# Mutating a minibinder against a Rhizorhabdus head-tail joining protein

The target is a head-tail joining protein from Rhizorhabdus, or possibly one domain of it.

Target sequence: MTDPFSFGIGVLFRDAASIPATFHAGGSGAGLPVRVIRSQPDQLVGFGDGDIVMATNLLDIQRSDIADPVTGDEVQLYLNDLRTVPGDRLRLAGQGRLDEEGLTWRCPAEPV

Starting binder: NINKKRFKNALKDLKELIKEFFGDDDDAKELFEEIDDFLEMIENEPDLSEEEMRSMLKDLKNAFLKAKRRYRRKKKKR

The two are predicted to dock like this:
Amino acid sequence: MTDPFSFGIGVLFRDAASIPATFHAGGSGAGLPVRVIRSQPDQLVGFGDGDIVMATNLLDIQRSDIADPVTGDEVQLYLNDLRTVPGDRLRLAGQGRLDEEGLTWRCPAEPV
Amino acid sequence: NINKKRFKNALKDLKELIKEFFGDDDDAKELFEEIDDFLEMIENEPDLSEEEMRSMLKDLKNAFLKAKRRYRRKKKKR
């Protein structure tokens, strides 16, 4: 049973400008297909020393897709929905932060 | 690649779903305004880049999270 706001977030990942990708625990293996939202923040870092490990990329990952993303996991982005044309590959650079509602991870990442 | 038409239709359907859940409740008004603003931008900015769309998606995701927090507080009440 999912409230409409939780369902709406899933719609954003499914039908929005999300990026087809694969998630690779520990950076290896064939990976699990996921869709992620990528942003390149210009202000996330400015507020404290703990932000120094944050890369220029943030990946939003649904908790329903990946329960426990950790530093060292990697995400292969693709340019197409069939995942046949690889794009950037990003490595999670810090502990993912779960939002207050427990729906999405926000993970700092950097190019591999 | 972003399919603007599919995304626009998904947002319209989602707005109707939320209206069904809340009715015409003022508590969802801020979220509806954010959705409407995003829909207007998609329709009126034919050269909107994928990067700009992703930035707007992040803002919209945050608006949904804010609305869920408000819904959760209302459900807990007191």
């Amino acid at each position: 049973m999912t409230d409409p706001f939780s369902f709406g977030i899933g719609v954003l990942f499914r039908d929005a400008a999300s990026i087809p990708a694969t998630f690779h625990a520990g950076g290896s293996g064939a990976g699990l297909p996921v869709r992620v939202i990528r942003s390149q923040p210009d202000q996330l870092v400015g507020f404290g020393d703990g932000d120094i490990v944050m890369a220029t990329n943030l990946l939003d990952i649904q908790r329903s897709d990946i329960a426990d993303p950790v530093t060292g996991d990697e995400v292969q982005l693709y340019l197409n929905d069939l995942r046949t044309v690889p794009g950037d590959r990003l490595r999670l650079a810090g502990q993912g932060r779960l939002d207050e509602e427990g729906l999405t991870w926000r993970c700092p990442a950097e190019p591999v | 690649n972003i399919n603007k038409k599919r995304f626009k239709n998904a947002l319209k359907d989602l707005k109707e779903l939320i209206k069904e859940f809340f009715g015409d409740d003022d508590d969802a008004k801020e979220l509806f305004e954010e959705i409407d603003d995003f829909l207007e931008m998609i329709e009126n900015e034919p050269d909107l880049s994928e990067e700009e769309m992703r930035s707007m998606l992040k803002d919209l995701k945050n608006a949904f999270l804010k609305a869920k927090r408000r819904y959760r507080r209302k459900k807990k009440k007191r």

All structures and outcomes here are computed predictions, untested by experiment.

## Step 1: D26E

Q: Binder loop residue D26 has no lasting contact with the target. What does D26E do?

A: It ranks about the same. E26 keeps the charge and is also out of contact. The starting binder remains the best design so far, the basis and benchmark for each step until a variant beats it.

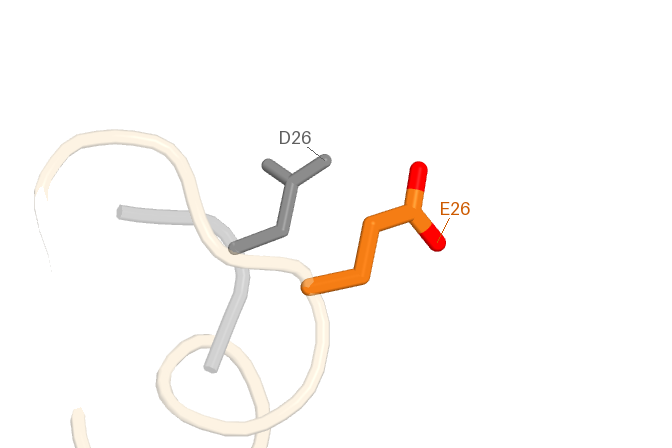
D26E, with no target residue near enough to draw; close-ups show old side chains in gray, new ones in orange and target residues in blue. In every panel, a dashed line is a polar contact in that particular model; the description keeps to bonds found in a majority of the models.

## Step 2: L57Y/K61R

Q: In the binder's third helix, L57 rests against target L12 and A17, while K61 forms a salt bridge with target D60 near the positive R106. How does L57Y/K61R fare?

A: The pair ranks worse and is dropped. The binder cannot be placed reliably. Both side chains grow, so crowding is plausible, but either could be responsible.

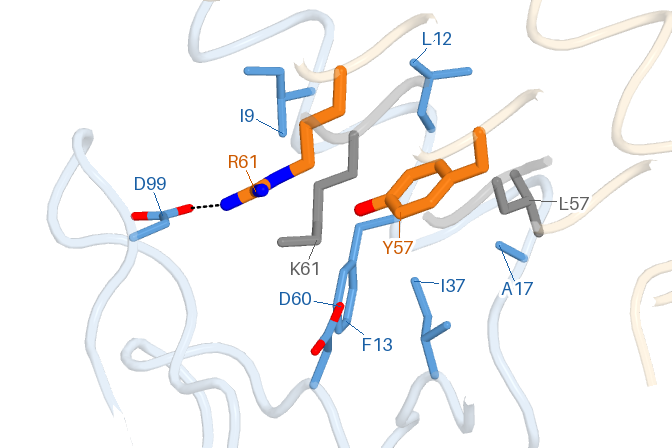
L57Y/K61R with target residues including L12, A17, I37 and D60.

## Step 3: A10I/A67V

Q: Binder A10, in the first helix, grazes target V11 and D15, and A67, in the third, sits against target F5. What happens with A10I/A67V?

A: It comes out behind in the prediction, with an uncertain pose. Both new residues are bulkier and less suited to helices than alanine, which may explain the loss.

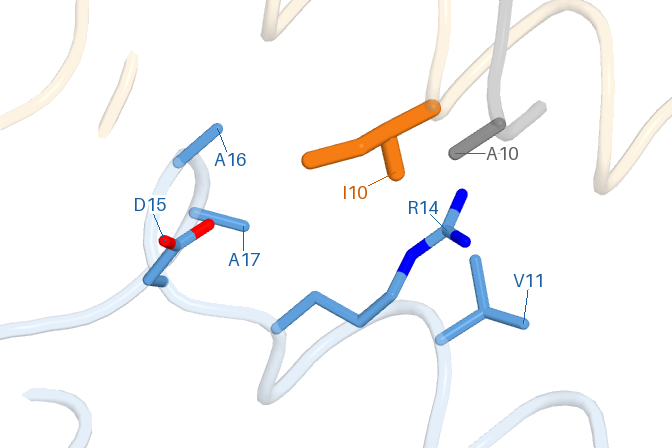
A10I with target residues including V11 and D15.

## Step 4: L31R/L57G

Q: Binder L31, in the second helix, touches target F5, and L57 meets target L12 and A17. What follows from L31R/L57G?

A: The variant is a poorer predicted binder, with no dependable placement. Arginine brings charge to an oily contact and glycine removes a side chain, so either could cost hydrophobic packing.

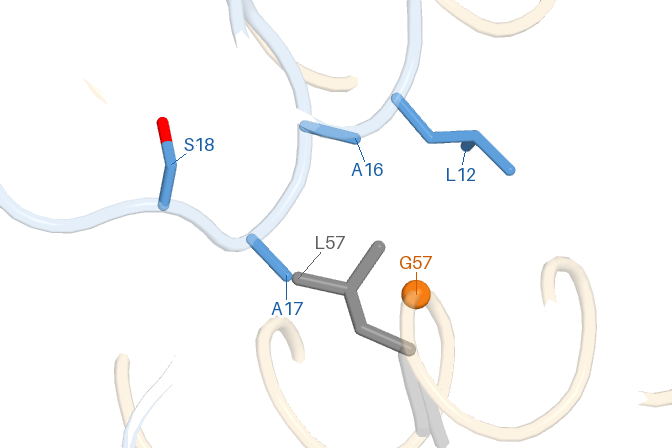
L57G with target L12, A16, A17 and S18.

## Step 5: F21V/K68M

Q: Binder F21, in the first helix, lies against target P4. K68, in the third, pairs with target D3, hydrogen bonds to S6 and touches F5, E101 and L103. How does F21V/K68M compare?

A: It scores below the best design so far, and its pose is unresolved. Methionine lacks lysine's charged tip and valine lacks phenylalanine's reach; either may matter.

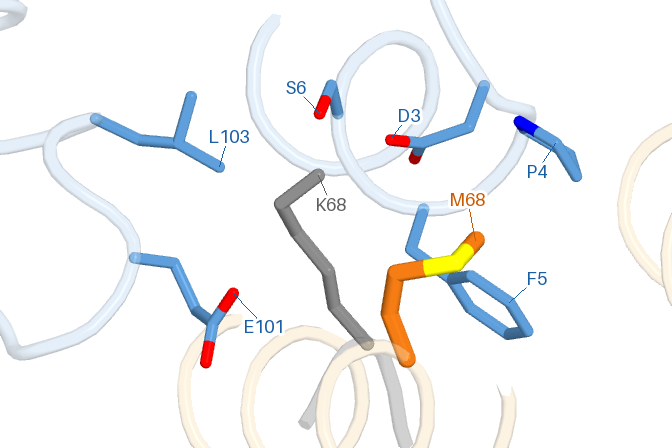
K68M laid onto the earlier pose, with target residues including D3, F5 and S6.

## Step 6: K61Y

Q: Binder K61 pairs with target D60 but lies near the like charge of R106. What does K61Y do?

A: It is predicted to be harmful, leaving the binding mode unclear. Tyrosine gives up the salt bridge, although charge alone may not suffice: arginine also lost in step 2, alongside L57Y. Lysine's slim shape may count too.

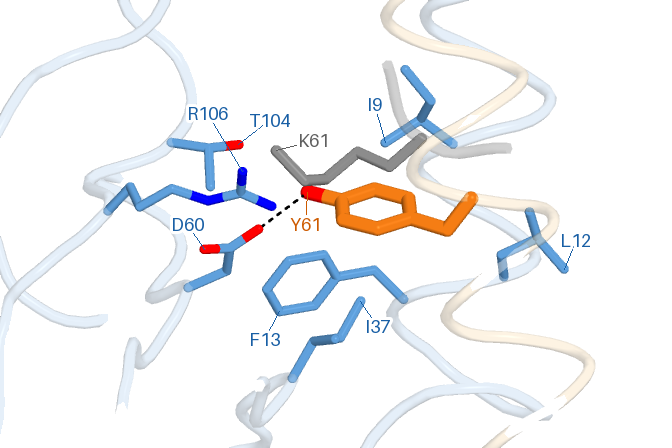
K61Y with target residues including I9, D60, T104 and R106.

## Step 7: L65K

Q: Binder L65, in the third helix, contacts target I9, D99 and E101. With two acids nearby, how does L65K fare?

A: It ranks worse, and no trustworthy pose emerges. Leucine's hydrophobic fit against I9 probably outweighs any attraction lysine offers.

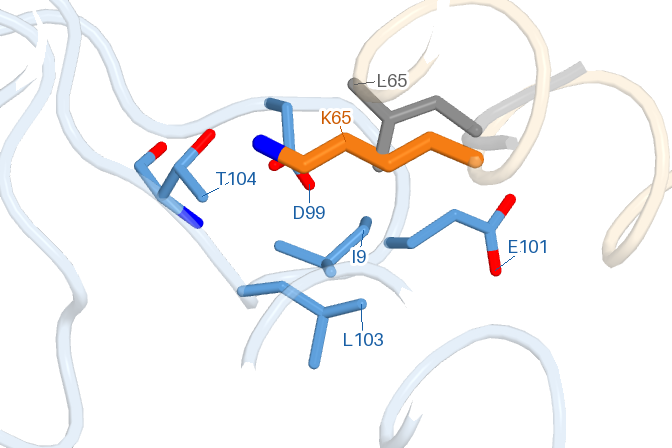
L65K laid onto the earlier pose, with target residues including I9, D99 and E101.

## Step 8: R54L

Q: Binder R54, early in the third helix, leans on the hydrophobic target residue I19. What about R54L?

A: The mutation comes out behind in the prediction, without a settled pose. Arginine may suit this spot because its long chain can meet I19 while its tip reaches water or polar groups.

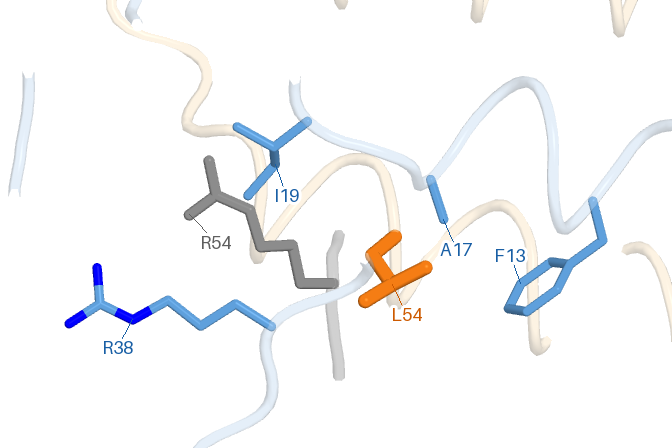
R54L with target F13, A17, I19 and R38.

## Step 9: L57V/L60F

Q: Binder L57 touches target L12 and A17, and binder L60, a turn along the helix, also touches L12. What does L57V/L60F bring?

A: The pair ranks worse, and its placement is doubtful. Both positions stay hydrophobic, suggesting that shape matters around L12, though the two effects cannot be separated.

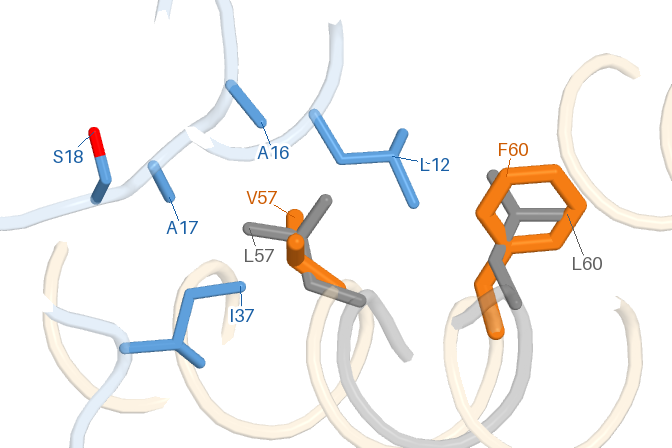
L57V/L60F laid onto the earlier pose, with target residues including L12 and A17.

## Step 10: L57D

Q: Binder L57 has nonpolar partners in target L12 and A17. How does L57D do?

A: It is a poorer predicted binder with no reliable pose. Aspartate is short and costly to bury, so it probably cannot replace leucine's packing. The starting binder still leads.

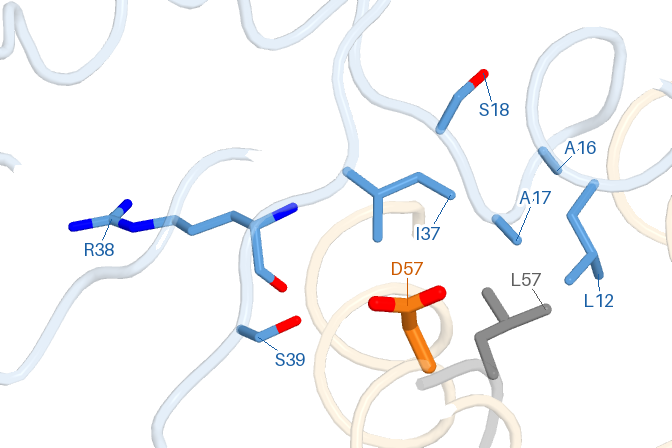
L57D with target residues including L12, A17 and I37.

## Step 11: I2L/R78Q

Q: Near the binder's two ends, I2 touches target A17 and R78 has no stable partner on the target. What happens with I2L/R78Q?

A: The pair ranks better and becomes the best design so far. Neither new residue holds a target contact, although binder N3 now meets target A16. The contacts do not clearly explain the gain.

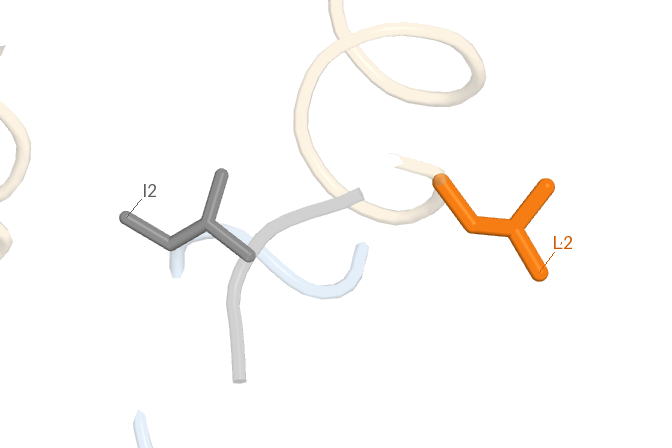
I2L, with the old binder laid onto the new pose and no target residue near enough to draw.

## Step 12: L11I/K58V

Q: Binder L11, in the first helix, brushes target L12. K58, in the third, lightly contacts target I37, S39 and D60. How does L11I/K58V compare?

A: It comes out ahead in the prediction, and both mutations are kept. I11 has no persistent contact, while V58 skims lysine's neighbors plus target R106. Binder L57 gains target D15, though other contacts fade, including binder F64 with target L12.

K58 lay near R106 in the starting design, so removing its charge may ease repulsion, but neither mutation is tested alone.

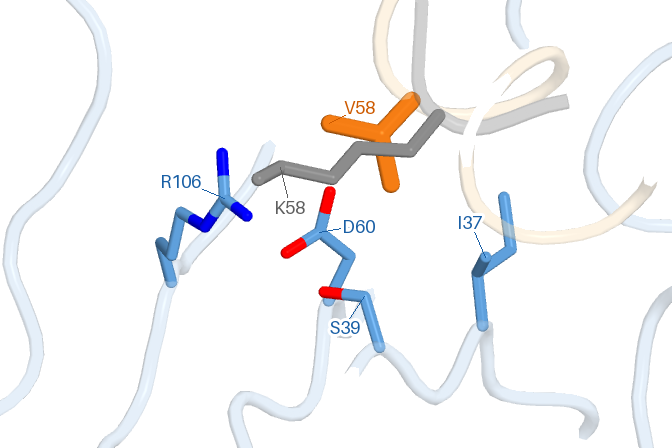
K58V with target I37, S39, D60 and R106.

## Step 13: D47G/F64M

Q: Binder loop residue D47 has no regular target contact, while F64, in the third helix, covers target F5, G8 and I9. What does D47G/F64M do?

A: It scores below the best design so far and is discarded. G47 stays out of contact and M64 keeps the same partners, but contacts shift elsewhere, with binder L57 losing target D15 and S18. A flat ring may cover G8 better than methionine does, or glycine may loosen the loop.

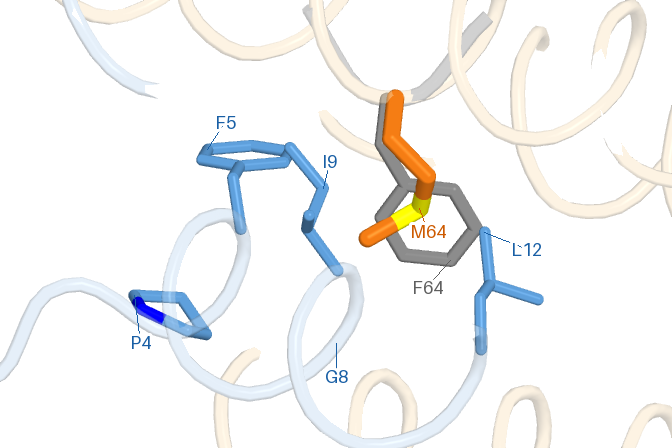
F64M with target residues including F5, G8 and I9.

## Step 14: L65K

Q: Binder L65 now contacts target L103 as well as I9, D99 and E101. How does L65K fare in this background?

A: It ranks far worse, again without a credible pose. The repeat supports the idea that this position needs hydrophobic packing despite the surrounding acids.

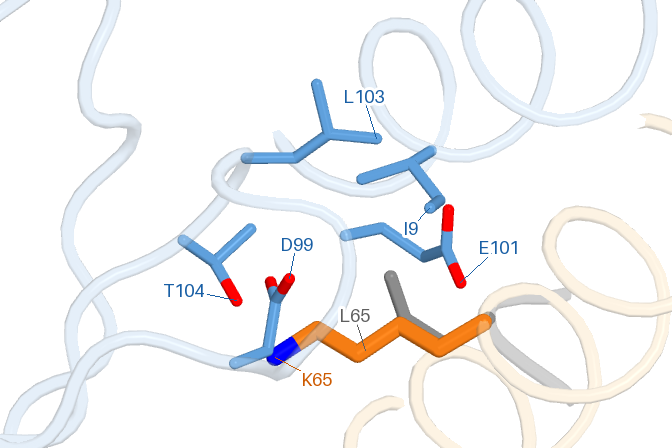
L65K laid onto the earlier pose, with target residues including I9, D99, E101 and L103.

## Step 15: L57F

Q: Binder L57 now nestles among target L12, D15, A17, S18 and I37. What is the effect of L57F?

A: The variant is a much poorer predicted binder. F57 retains L12, A17 and I37 but loses D15 and S18. Binder F7 also parts from target D15, and binder K61 from target I9. Every variant at 57 has lost, suggesting a site that fits leucine's particular size and shape.

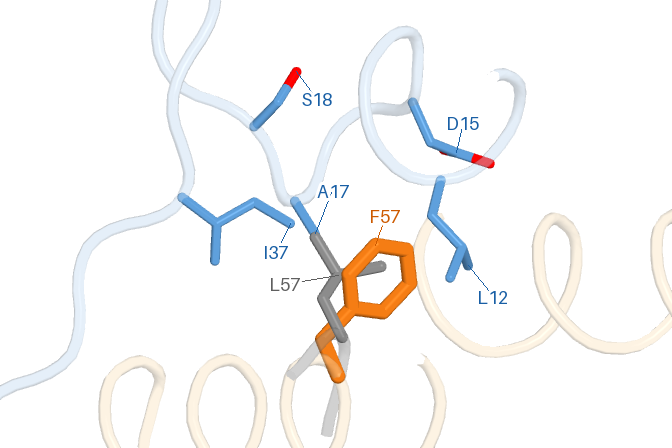
L57F with target L12, D15, A17, S18 and I37.

## Step 16: A28V

Q: Binder A28 sits in a loop without a consistent target contact. What does A28V change?

A: It is predicted to be helpful and is carried forward. V28 reaches target P4, probably extending the hydrophobic interface. Nearby contacts rearrange: binder I18 and F22 pick up target F7, while I18 and F21 leave target P4 and F22 leaves target F5.

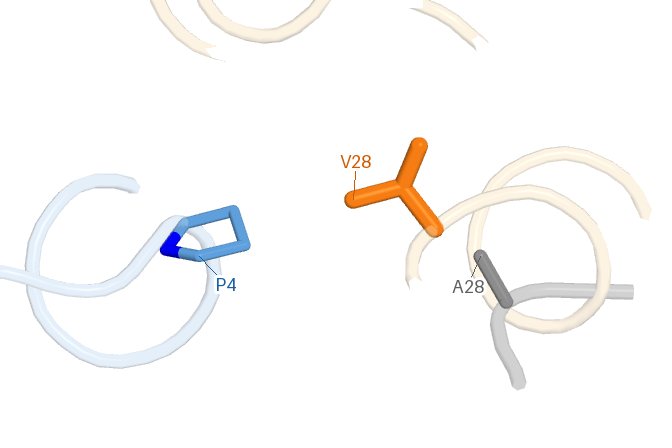
A28V with target P4.

## Step 17: D13G

Q: Binder D13, in the first helix, makes no sustained target contact. How does D13G compare?

A: It ranks worse and is set aside. G13 has no target partner either, but binder I18 and F21 shift from target F7 to P4. Glycine tends to destabilize helices, so the cost may lie within the binder.

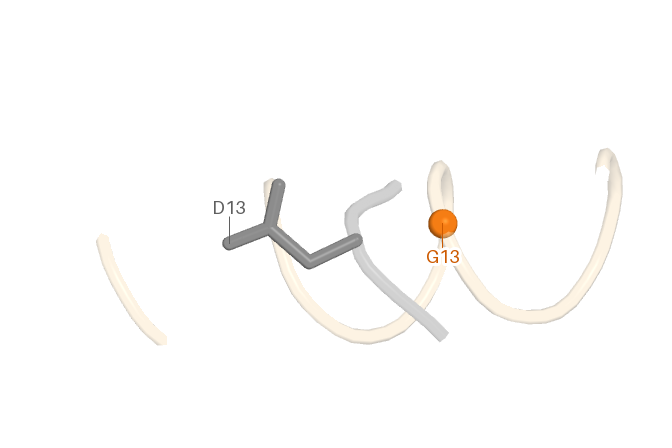
D13G, with no target residue near enough to draw.

## Step 18: N1S/M56I

Q: Neither binder N1, at the chain's start, nor M56, in the third helix, maintains a target contact. What comes of N1S/M56I?

A: The pair scores above the best design so far and is kept. Both positions remain out of contact, while binder I18 and F21 return to target P4 and F22 to target F5. The same shift accompanied a loss in step 17, so it does not explain the gain.

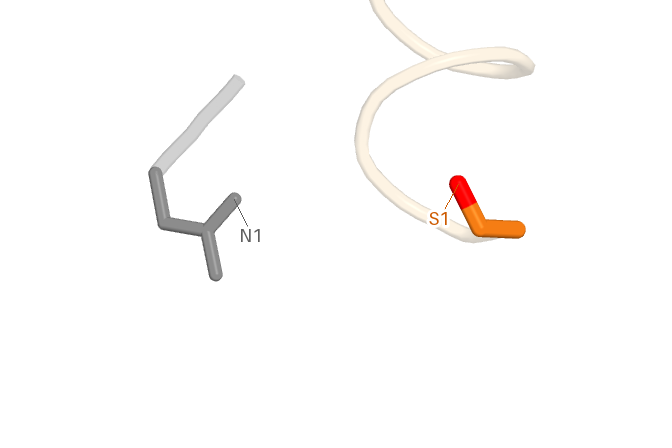
N1S, with the old binder laid onto the new pose and no target residue near enough to draw.

## What this target wants from a binder

The overall best design carries N1S/I2L/L11I/A28V/M56I/K58V/R78Q. It ranks far better than the start, and its predicted interface is confident.

Final binder: SLNKKRFKNAIKDLKELIKEFFGDDDDVKELFEEIDDFLEMIENEPDLSEEEMRSILVDLKNAFLKAKRRYRRKKKKQ

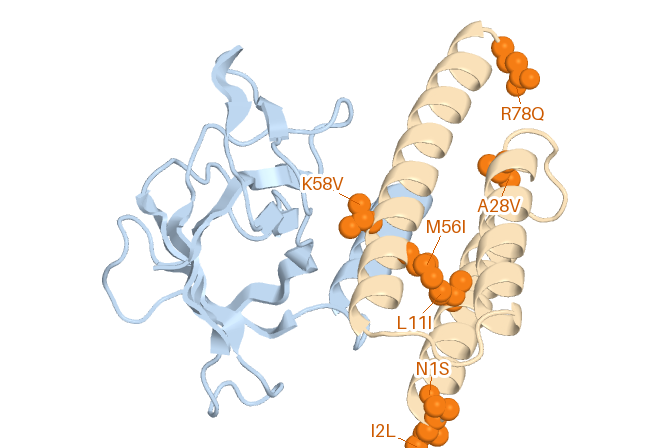
The final complex, with the target pale blue, the binder pale orange and side chains that differ from the start as orange spheres.

The predictions favor hydrophobic cover along the target's helix from P4 to L12. Binder I18, F21 and F22 meet P4, while F22, V28, L31, F64, A67 and Y71 surround F5. Binder L14 and L60 reach L12. The clearest preferences are leucine at 57, between target L12, A17 and I37, and leucine at 65, against target I9 and L103. Valine beats alanine at 28.

Positive charges appear useful where they have partners: binder K61 with target D60, K68 with D3, R69 with E100 and R72 with E101, though the last two are never mutated. Arginine is favored over leucine at 54, and in the final model it hydrogen bonds to the backbone of target R38. A neutral residue may suit 58, near target R106.

The predictions argue against aspartate or an aromatic ring at 57, lysine at 65, tyrosine at 61 and glycine at helical position 13.